The target is a coenzyme A pyrophosphatase from Nitrososphaerota.

Target sequence: MHLDELKSHLSSSLNPSIKSNGKYRLASILVVIYGDEPIVIMTEKPKHMTFHAGEISFPGGKLDSNDSNLLETALRETSEEIGLTIAPSQVIGQLEPVITLNSGFMILPFVSVVKEIPTLSANAEVEKIFRIPLESFLKTQAKDPDPSHNLIQEMYTFEYENQIVWGASARILKQIRDCLKS

Its binding site consists mostly of strands and loops, with hydrophobic side chains (Leu101, Ile152, Met155, Ile164, Trp166) among polar and charged ones (Asn102, Asp144, Asn162, Arg171). The binder is a 69-residue minibinder that faces this site with its second and third helices.

Starting binder: MTDEEIAAEHARRLLREHPRPSGQAFVAAGRELMDDLRARGYVVDDFQFERYEQQFHRFVVEFREELAQ

Co-folded model of the target and the binder:
């Protein structure tokens, strides 16, 4: 899928100052897609971390007191974690928030689609950076085949090189897949 | 058995049957875990489902690392 077609499916109005009414802590992530293949960037958490050890996710993190909004959070965390600076003007859309019930976060995904990216540099919070062919990756979606099980909480997985993406990251990938199929 | 021990047992079974499990194998194993927990009298609402799912995947990652040593 070419960049222009990809952008048309993933473009949306931004609302970076969303509120949770105090119920959830706020976090954001950045979906970075590049090239005409296209490629999506994901990261692996170090295995020694107390939480989310070895999980595959998007660059991102918690809203910091110095962030003006969740877009600033996503861009700052992406620069810190993988050395990638994305300008606010390069963010073309956002997806629906994802709620993590046990950790109590509302995660707002932002989307950037660019022609190319520079050399990346992982920090101490990133074990590995994955550059994943997006179209083949989205085709690996698996879900519980029993339709009676998935009405409230859906379990999705995606796979790449014997790694399984699940949980909140899989719910974000499902939204990307749905956008590209519409 | 505790819910944690049950999740660990299902993670070991998955890796015995599938040393490199597909996404479909993961989903099937996760479903089996939830059914087993319900049969043992555990409550599997949305909150607990998310907790059990996280425990299960944590054990799969942990035990996969042990097997690779």
């Amino acid at each position: 899928m070419h960049l222009d077609e990809l952008k048309s499916h993933l473009s949306s109005s931004l609302n970076p100052s969303i509120k949770s009414n105090g119920k959830y802590r706020l976090a954001s992530i950045l979906v970075v897609i590049y090239g005409d293949e296209p490629i999506v960037i994901m990261t692996e958490k170090p295995k020694h971390m107390t939480f989310h050890a070895g999980e595959i996710s998007f660059p991102g993190g918690k809203l910091d007191s110095n962030d003006s909004n969740l877009l600033e959070t996503a861009l700052r965390e992406t620069s810190e974690e993988i050395g990638l600076t994305i300008a606010p003007s390069q963010v073309i859309g956002q997806l629906e928030p994802v709620i993590t019930l046990n950790s109590g976060f509302m995660i707002l995904p932002f989307v950037s689609v660019v022609k190319e990216i520079p050399t990346l540099s992982a920090n101490a919070e990133v074990e590995k950076i994955f550059r994943i062919p997006l179209e083949s990756f989205l085709k690996t979606q698996a879900k519980d085949p029993d339709p009676s099980h998935n009405l409230i909480q859906e379990m999705y997985t995606f796979e790449y090189e014997n790694q399984i993406v699940w949980g909140a990251s899989a719910r974000i990938l499902k939204q990307i897949r749905d956008c590209l199929k519409s | 058995m505790t819910d944690e021990e049950i999740a660990a047992e299902h993670a070991r079974r998955l890796l015995r049957e599938h040393p490199r499990p597909s996404g479909q194998a993961f989903v099937a194993a996760g479903r089996e875990l939830m059914d087993d927990l319900r049969a043992r009298g555990y409550v599997v609402d949305d909150f607990q489902f998310e907790r059990y799912e996280q425990q299960f995947h944590r054990f799969v990652v942990e035990f996969r690392e042990e097997l690779a040593q």

Every structure and effect on binding described here comes from computation, and none from experiment. Each variant mutates the baseline, the best binder up to that point.

## Variant 1: P21M and V61M

What do methionines do at the binder's loop position 21 and helix 3 position 61?

Result: The variant ranks lower than the baseline. Pro21 and Val61 only graze the target's Ile164 and Ala53, respectively. The mutant cannot be placed reliably on the target, so contacts do not explain the loss.

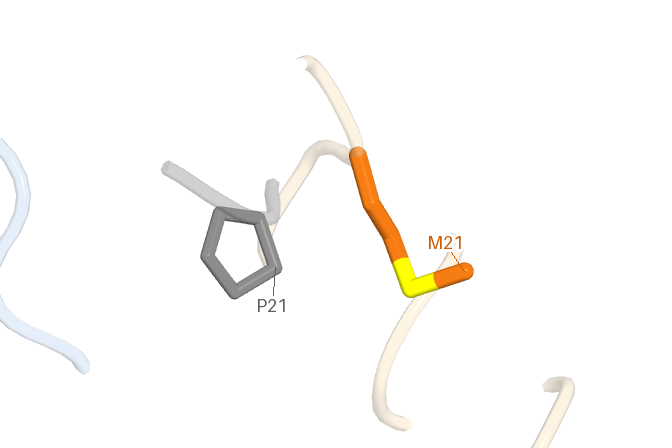
P21M is overlaid on the baseline pose, old side chain gray and new orange, with no target residue (blue in other close-ups) near enough to draw. Dashes in these pictures mark polar contacts in a single prediction; some don't hold up in repeat predictions, and the text doesn't count them.

## Variant 2: D46P and H57Y

How does helix 3 respond to proline at 46 and tyrosine at 57?

Result: This pair is predicted to bind better and becomes the baseline. Position 46 still rests against the target's Ile152, and 57 against its Trp166. Proline may suit the start of the helix, and tyrosine may cover the tryptophan better, but their contributions cannot be separated.

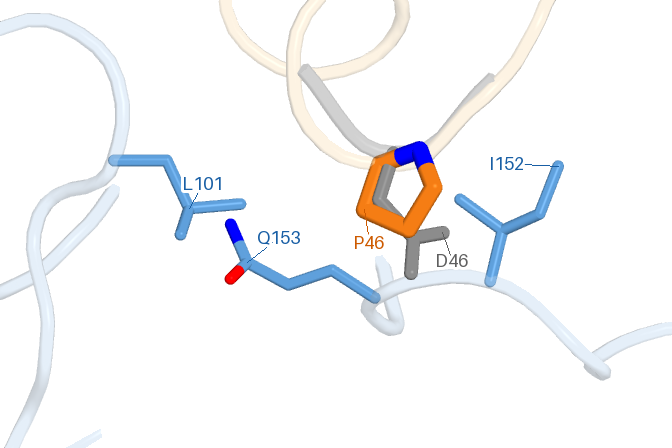
D46P is shown with the target's Leu101, Ile152 and Gln153.

## Variant 3: E50L and E65R

What if two helix 3 glutamates become leucine and arginine?

Result: The mutations are expected to hurt and are dropped. Glu50 hydrogen-bonds to the target's backbone at Leu101 and Asn102, which a leucine side chain cannot do. Arg65 also gives up a salt bridge to the target's Lys47. New contacts elsewhere apparently do not compensate.

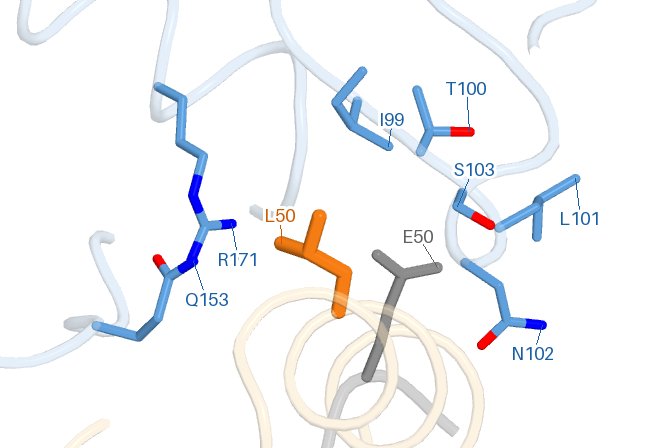
E50L appears beside the target's Leu101, Asn102 and Arg171.

## Variant 4: D45L and Y57R

What follows from leucine at loop position 45 and arginine at 57?

Result: The variant scores far below the baseline, with no dependable pose. Asp45 only brushes the target's Ile152, whereas Tyr57 lies against its Trp166. Losing that aromatic packing is a plausible cause, though unproven.

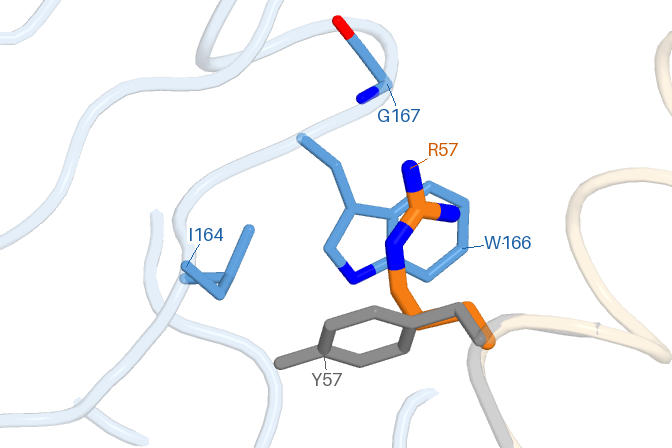
Y57R is overlaid on the baseline pose near the target's Ile164, Trp166 and Gly167.

## Variant 5: F47L and E53M

How do leucine at 47 and methionine at 53 fare in helix 3?

Result: They are predicted to stabilize the complex greatly, and both are kept. Leu47 loses most of phenylalanine's contact with the target's Leu101 and Asn102. Met53 touches the target's Met155 and Trp166 as glutamate does, but an uncharged side chain probably suits that hydrophobic patch better. The binder's Phe26 also gains packing against Trp166, and its Gln54 a hydrogen bond to the target's His52.

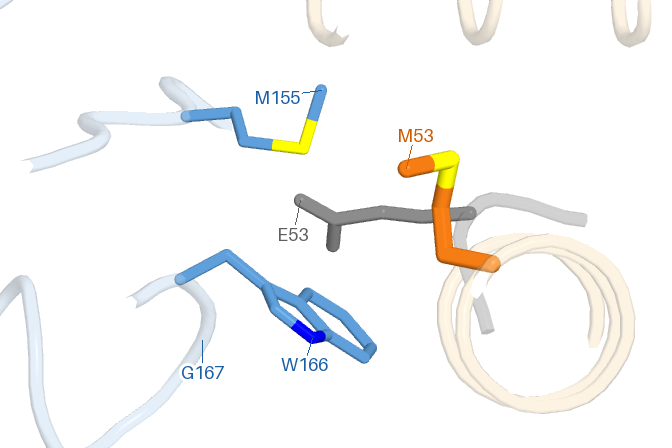
E53M is shown with the target's Met155, Trp166 and Gly167.

## Variant 6: S22T and R51K

What comes of threonine at loop position 22 and lysine at 51 in helix 3?

Result: The variant ranks about level with the baseline, which stays. Either side chain at 22 only skims the target's Glu159 and Ile164. Lys51 loosens the contact with the target's Asn102, at little apparent cost.

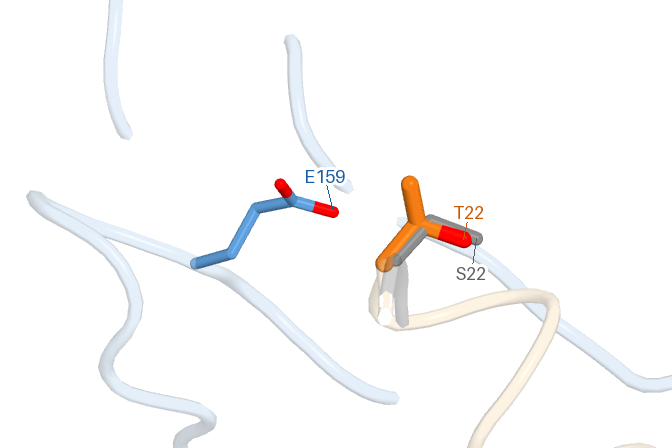
S22T appears beside the target's Glu159.

## Variant 7: F49I and R64Y

What if helix 3 takes isoleucine at 49 and tyrosine at 64?

Result: Binding is predicted to be far worse. Phe49 lies against the target's Gln153 and Met155, while Ile49 meets its Ile152 instead. Tyr64 loses arginine's hydrogen bonds to the target's Asn162 backbone and Gln163. The binder also shifts, and its Glu50 loses a salt bridge to the target's Arg171.

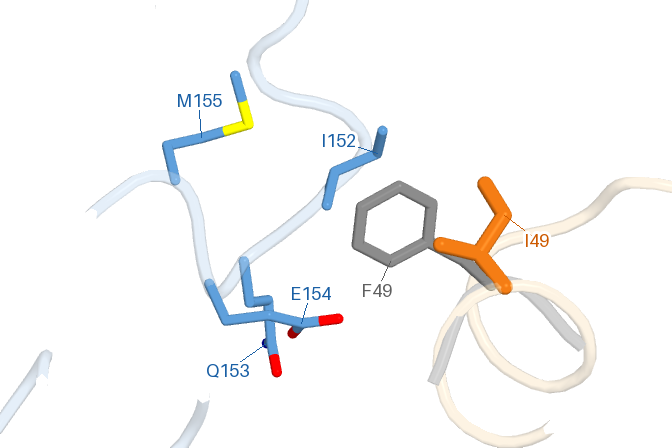
F49I is shown with target residues Ile152 through Met155.

## Variant 8: P46Y and E50I

How do tyrosine at 46 and isoleucine at 50 affect the interface?

Result: The pair scores far below the baseline. Tyr46 adds packing and a hydrogen bond to the target's Gln153. Ile50, however, forfeits glutamate's hydrogen bonds and its salt bridge to the target's Arg171, which probably outweighs those gains.

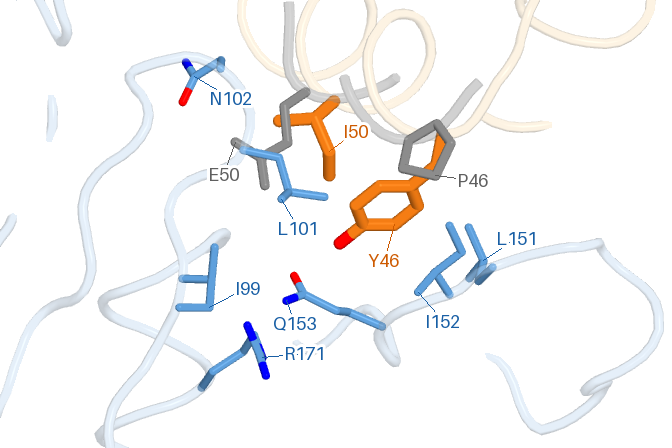
E50I and P46Y appear among the target's Leu101, Asn102, Ile152, Gln153 and Arg171.

## Variant 9: E50D and V61A

What happens when two helix 3 side chains are shortened?

Result: The mutations are expected to hurt substantially. Asp50 keeps the hydrogen bonds to the target's backbone but loses the links to its Gln153 and Arg171, suggesting that reach matters as well as charge. Ala61 also loses valine's packing against the target's Lys47, so the cost may be shared.

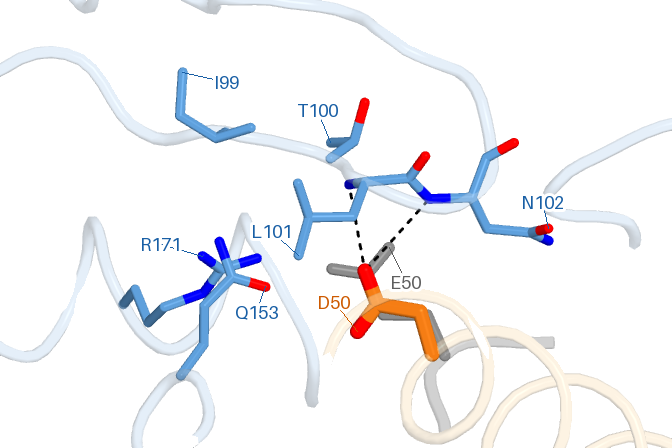
E50D is shown with the target's Leu101, Asn102, Gln153 and Arg171.

## Variant 10: Q54H and Y57L

What do histidine at 54 and leucine at 57 do midway along helix 3?

Result: This variant ranks far lower. His54 trades glutamine's hydrogen bonds to the target's His52 and Asn102 for one to its Glu55. Leu57 touches the target's Ile164 but loses tyrosine's packing on Trp166 and its hydrogen bond to the target's Gly54 backbone. Either exchange could be responsible.

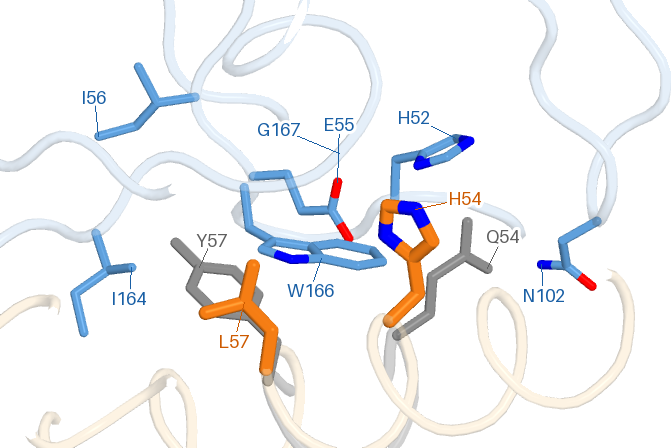
Q54H and Y57L appear with the target's His52, Glu55, Asn102, Ile164 and Trp166.

## Variant 11: V27L and L47V

What if position 27 in helix 2 grows while position 47 shrinks?

Result: The variant scores above the baseline and replaces it. Leu27 keeps valine's contacts with the target's Asp144, Met155 and Thr157, and extends to Ala142 and Lys143. Val47 settles against the target's Leu101, which Leu47 hardly touches. Closer packing at either site may explain the gain.

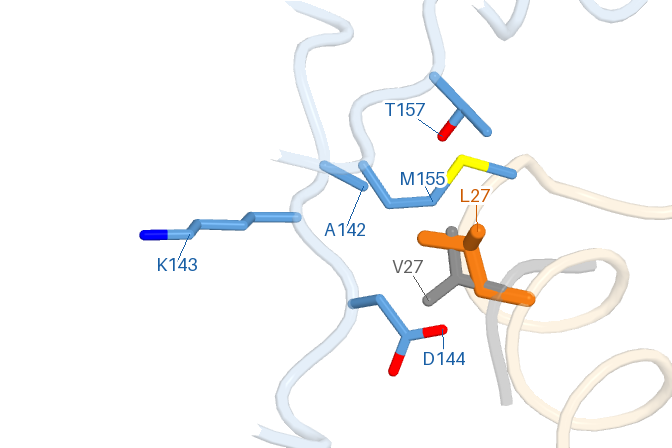
V27L is shown with the target's Ala142, Lys143, Asp144, Met155 and Thr157.

## Variant 12: G23S and V47Q

How do polar side chains fare at 23, in helix 2, and at 47?

Result: They are predicted to destabilize the complex severely. Ser23 adds hydrogen bonds to the target's Thr157 and Glu159, while Gln47 loses the packing against its Leu101. Serine may crowd a tight spot, or glutamine may suit a hydrophobic neighbor poorly. Extra hydrogen bonds do not guarantee a gain.

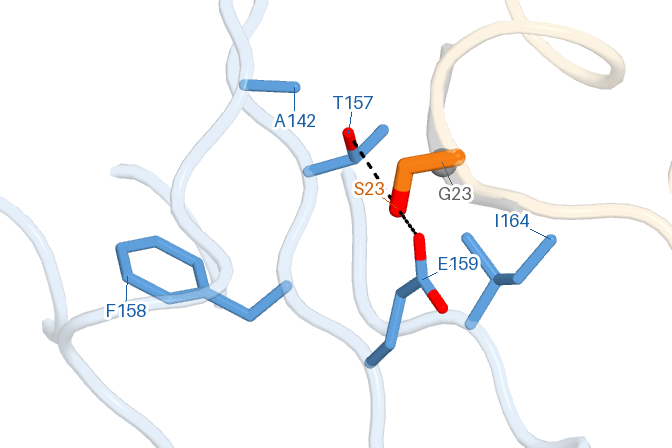
G23S appears near the target's Thr157, Glu159 and Ile164.

## Variant 13: F26E and R64S

What is the effect of glutamate at 26, in helix 2, with serine at 64?

Result: The variant ranks far lower and has no reliable pose. In the baseline, Phe26 covers the target's Thr157, Ile164 and Trp166, a largely nonpolar surface likely to disfavor a charge. Serine is probably too short to replace Arg64's hydrogen bonds.

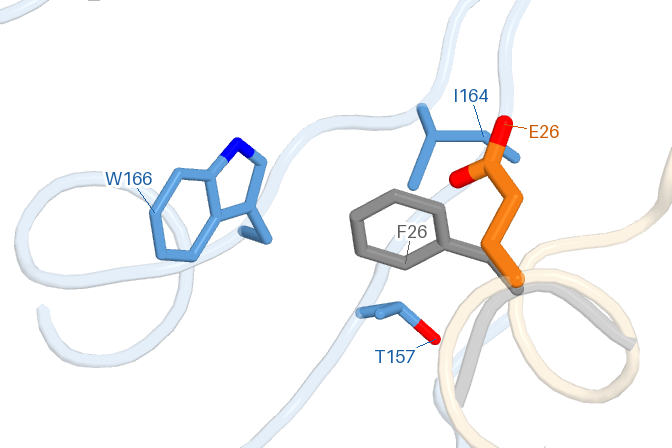
F26E is overlaid on the baseline pose beside the target's Thr157, Ile164 and Trp166.

## Variant 14: R31S and E50N

What if Arg31 in helix 2 and Glu50 become neutral but stay polar?

Result: The pair is predicted to bind far worse. Ser31 loses arginine's packing and its salt bridge to the target's Asp144. Asn50 touches the target's Asn102 but makes neither the backbone hydrogen bonds nor the salt bridge to Arg171. Both charges may matter.

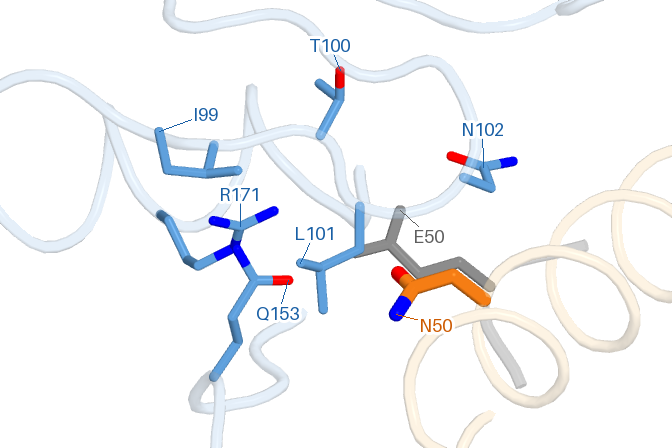
E50N is shown with the target's Leu101, Asn102 and Arg171.

## Variant 15: E50L and R64S

How does leucine at 50 combine with serine at 64?

Result: Together they score far below the baseline. Leu50 rests against the target's Leu101 and Asn102 without glutamate's polar bonds, and Ser64 makes no lasting contact. Packing alone seems a poor substitute for these interactions.

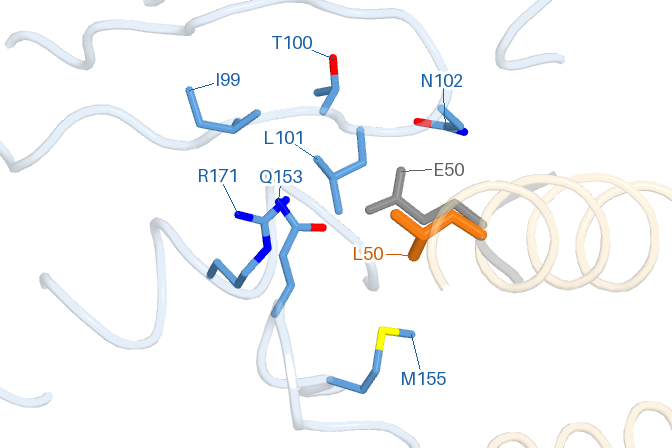
E50L appears among the target's Leu101, Asn102, Met155 and Arg171.

## Variant 16: P21L and R51L

What do leucines do at loop position 21 and helix 3 position 51?

Result: Predicted binding is essentially unchanged, and the baseline stays. Leu21 packs against the target's Ile164 and makes a backbone hydrogen bond to its Asn162, perhaps offset by the binder's Arg20 letting go of that asparagine. Leu51 touches the target's Asn102, as arginine does.

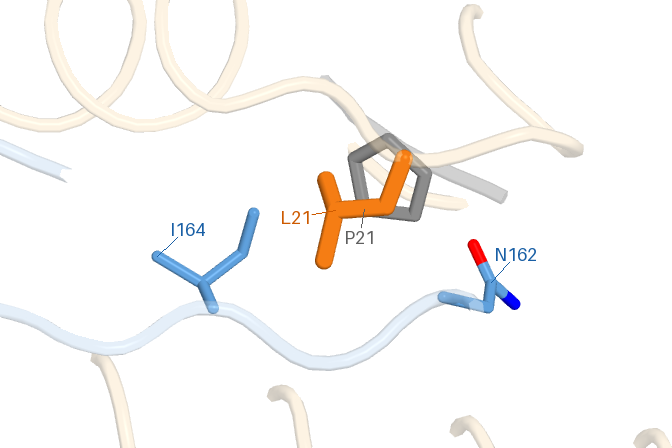
P21L is shown with the target's Asn162 and Ile164.

## What the target wants

The best design overall is variant 11, which carries V27L, D46P, F47V, E53M and H57Y relative to the start. It ranks far higher than the starting binder, and its interface is modelled with confidence.

Final binder: MTDEEIAAEHARRLLREHPRPSGQAFLAAGRELMDDLRARGYVVDPVQFERYMQQFYRFVVEFREELAQ

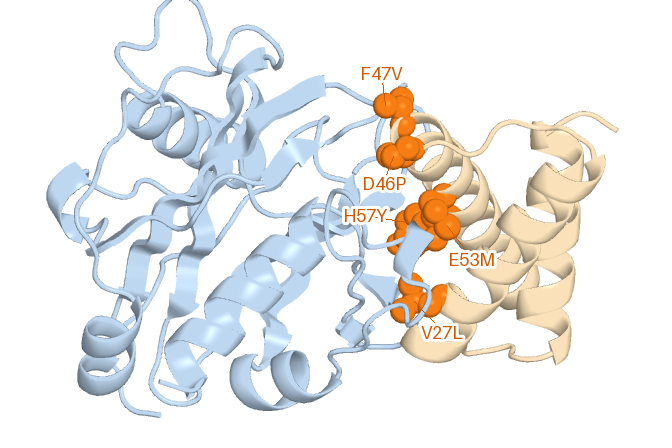
The final complex shows the target in pale blue, the binder in pale orange and the side chains that differ from the start as orange spheres.

Because mutations come in pairs, preferences at single positions are inferences. The predictions favor a hydrophobic and aromatic center, with the binder's Phe26, Met53 and Tyr57 around the target's Trp166. On its flanks they favor leucine at 27, proline at 46, a compact nonpolar residue at 47 and, tentatively, glycine at 23 and phenylalanine at 49.

Among polar positions, the case is strongest for the binder's Glu50, which reaches both the target's Leu101–Asn102 backbone and its Arg171. Every variant replacing it ranks lower. The predictions also favor keeping Arg31 for its salt bridge, and Gln54 and Arg64 for their hydrogen bonds. Binder positions 22 and 51 appear tolerant of the changes tried. The predictions disfavor charges in the hydrophobic center, and shorter or nonpolar replacements for the long polar side chains around it.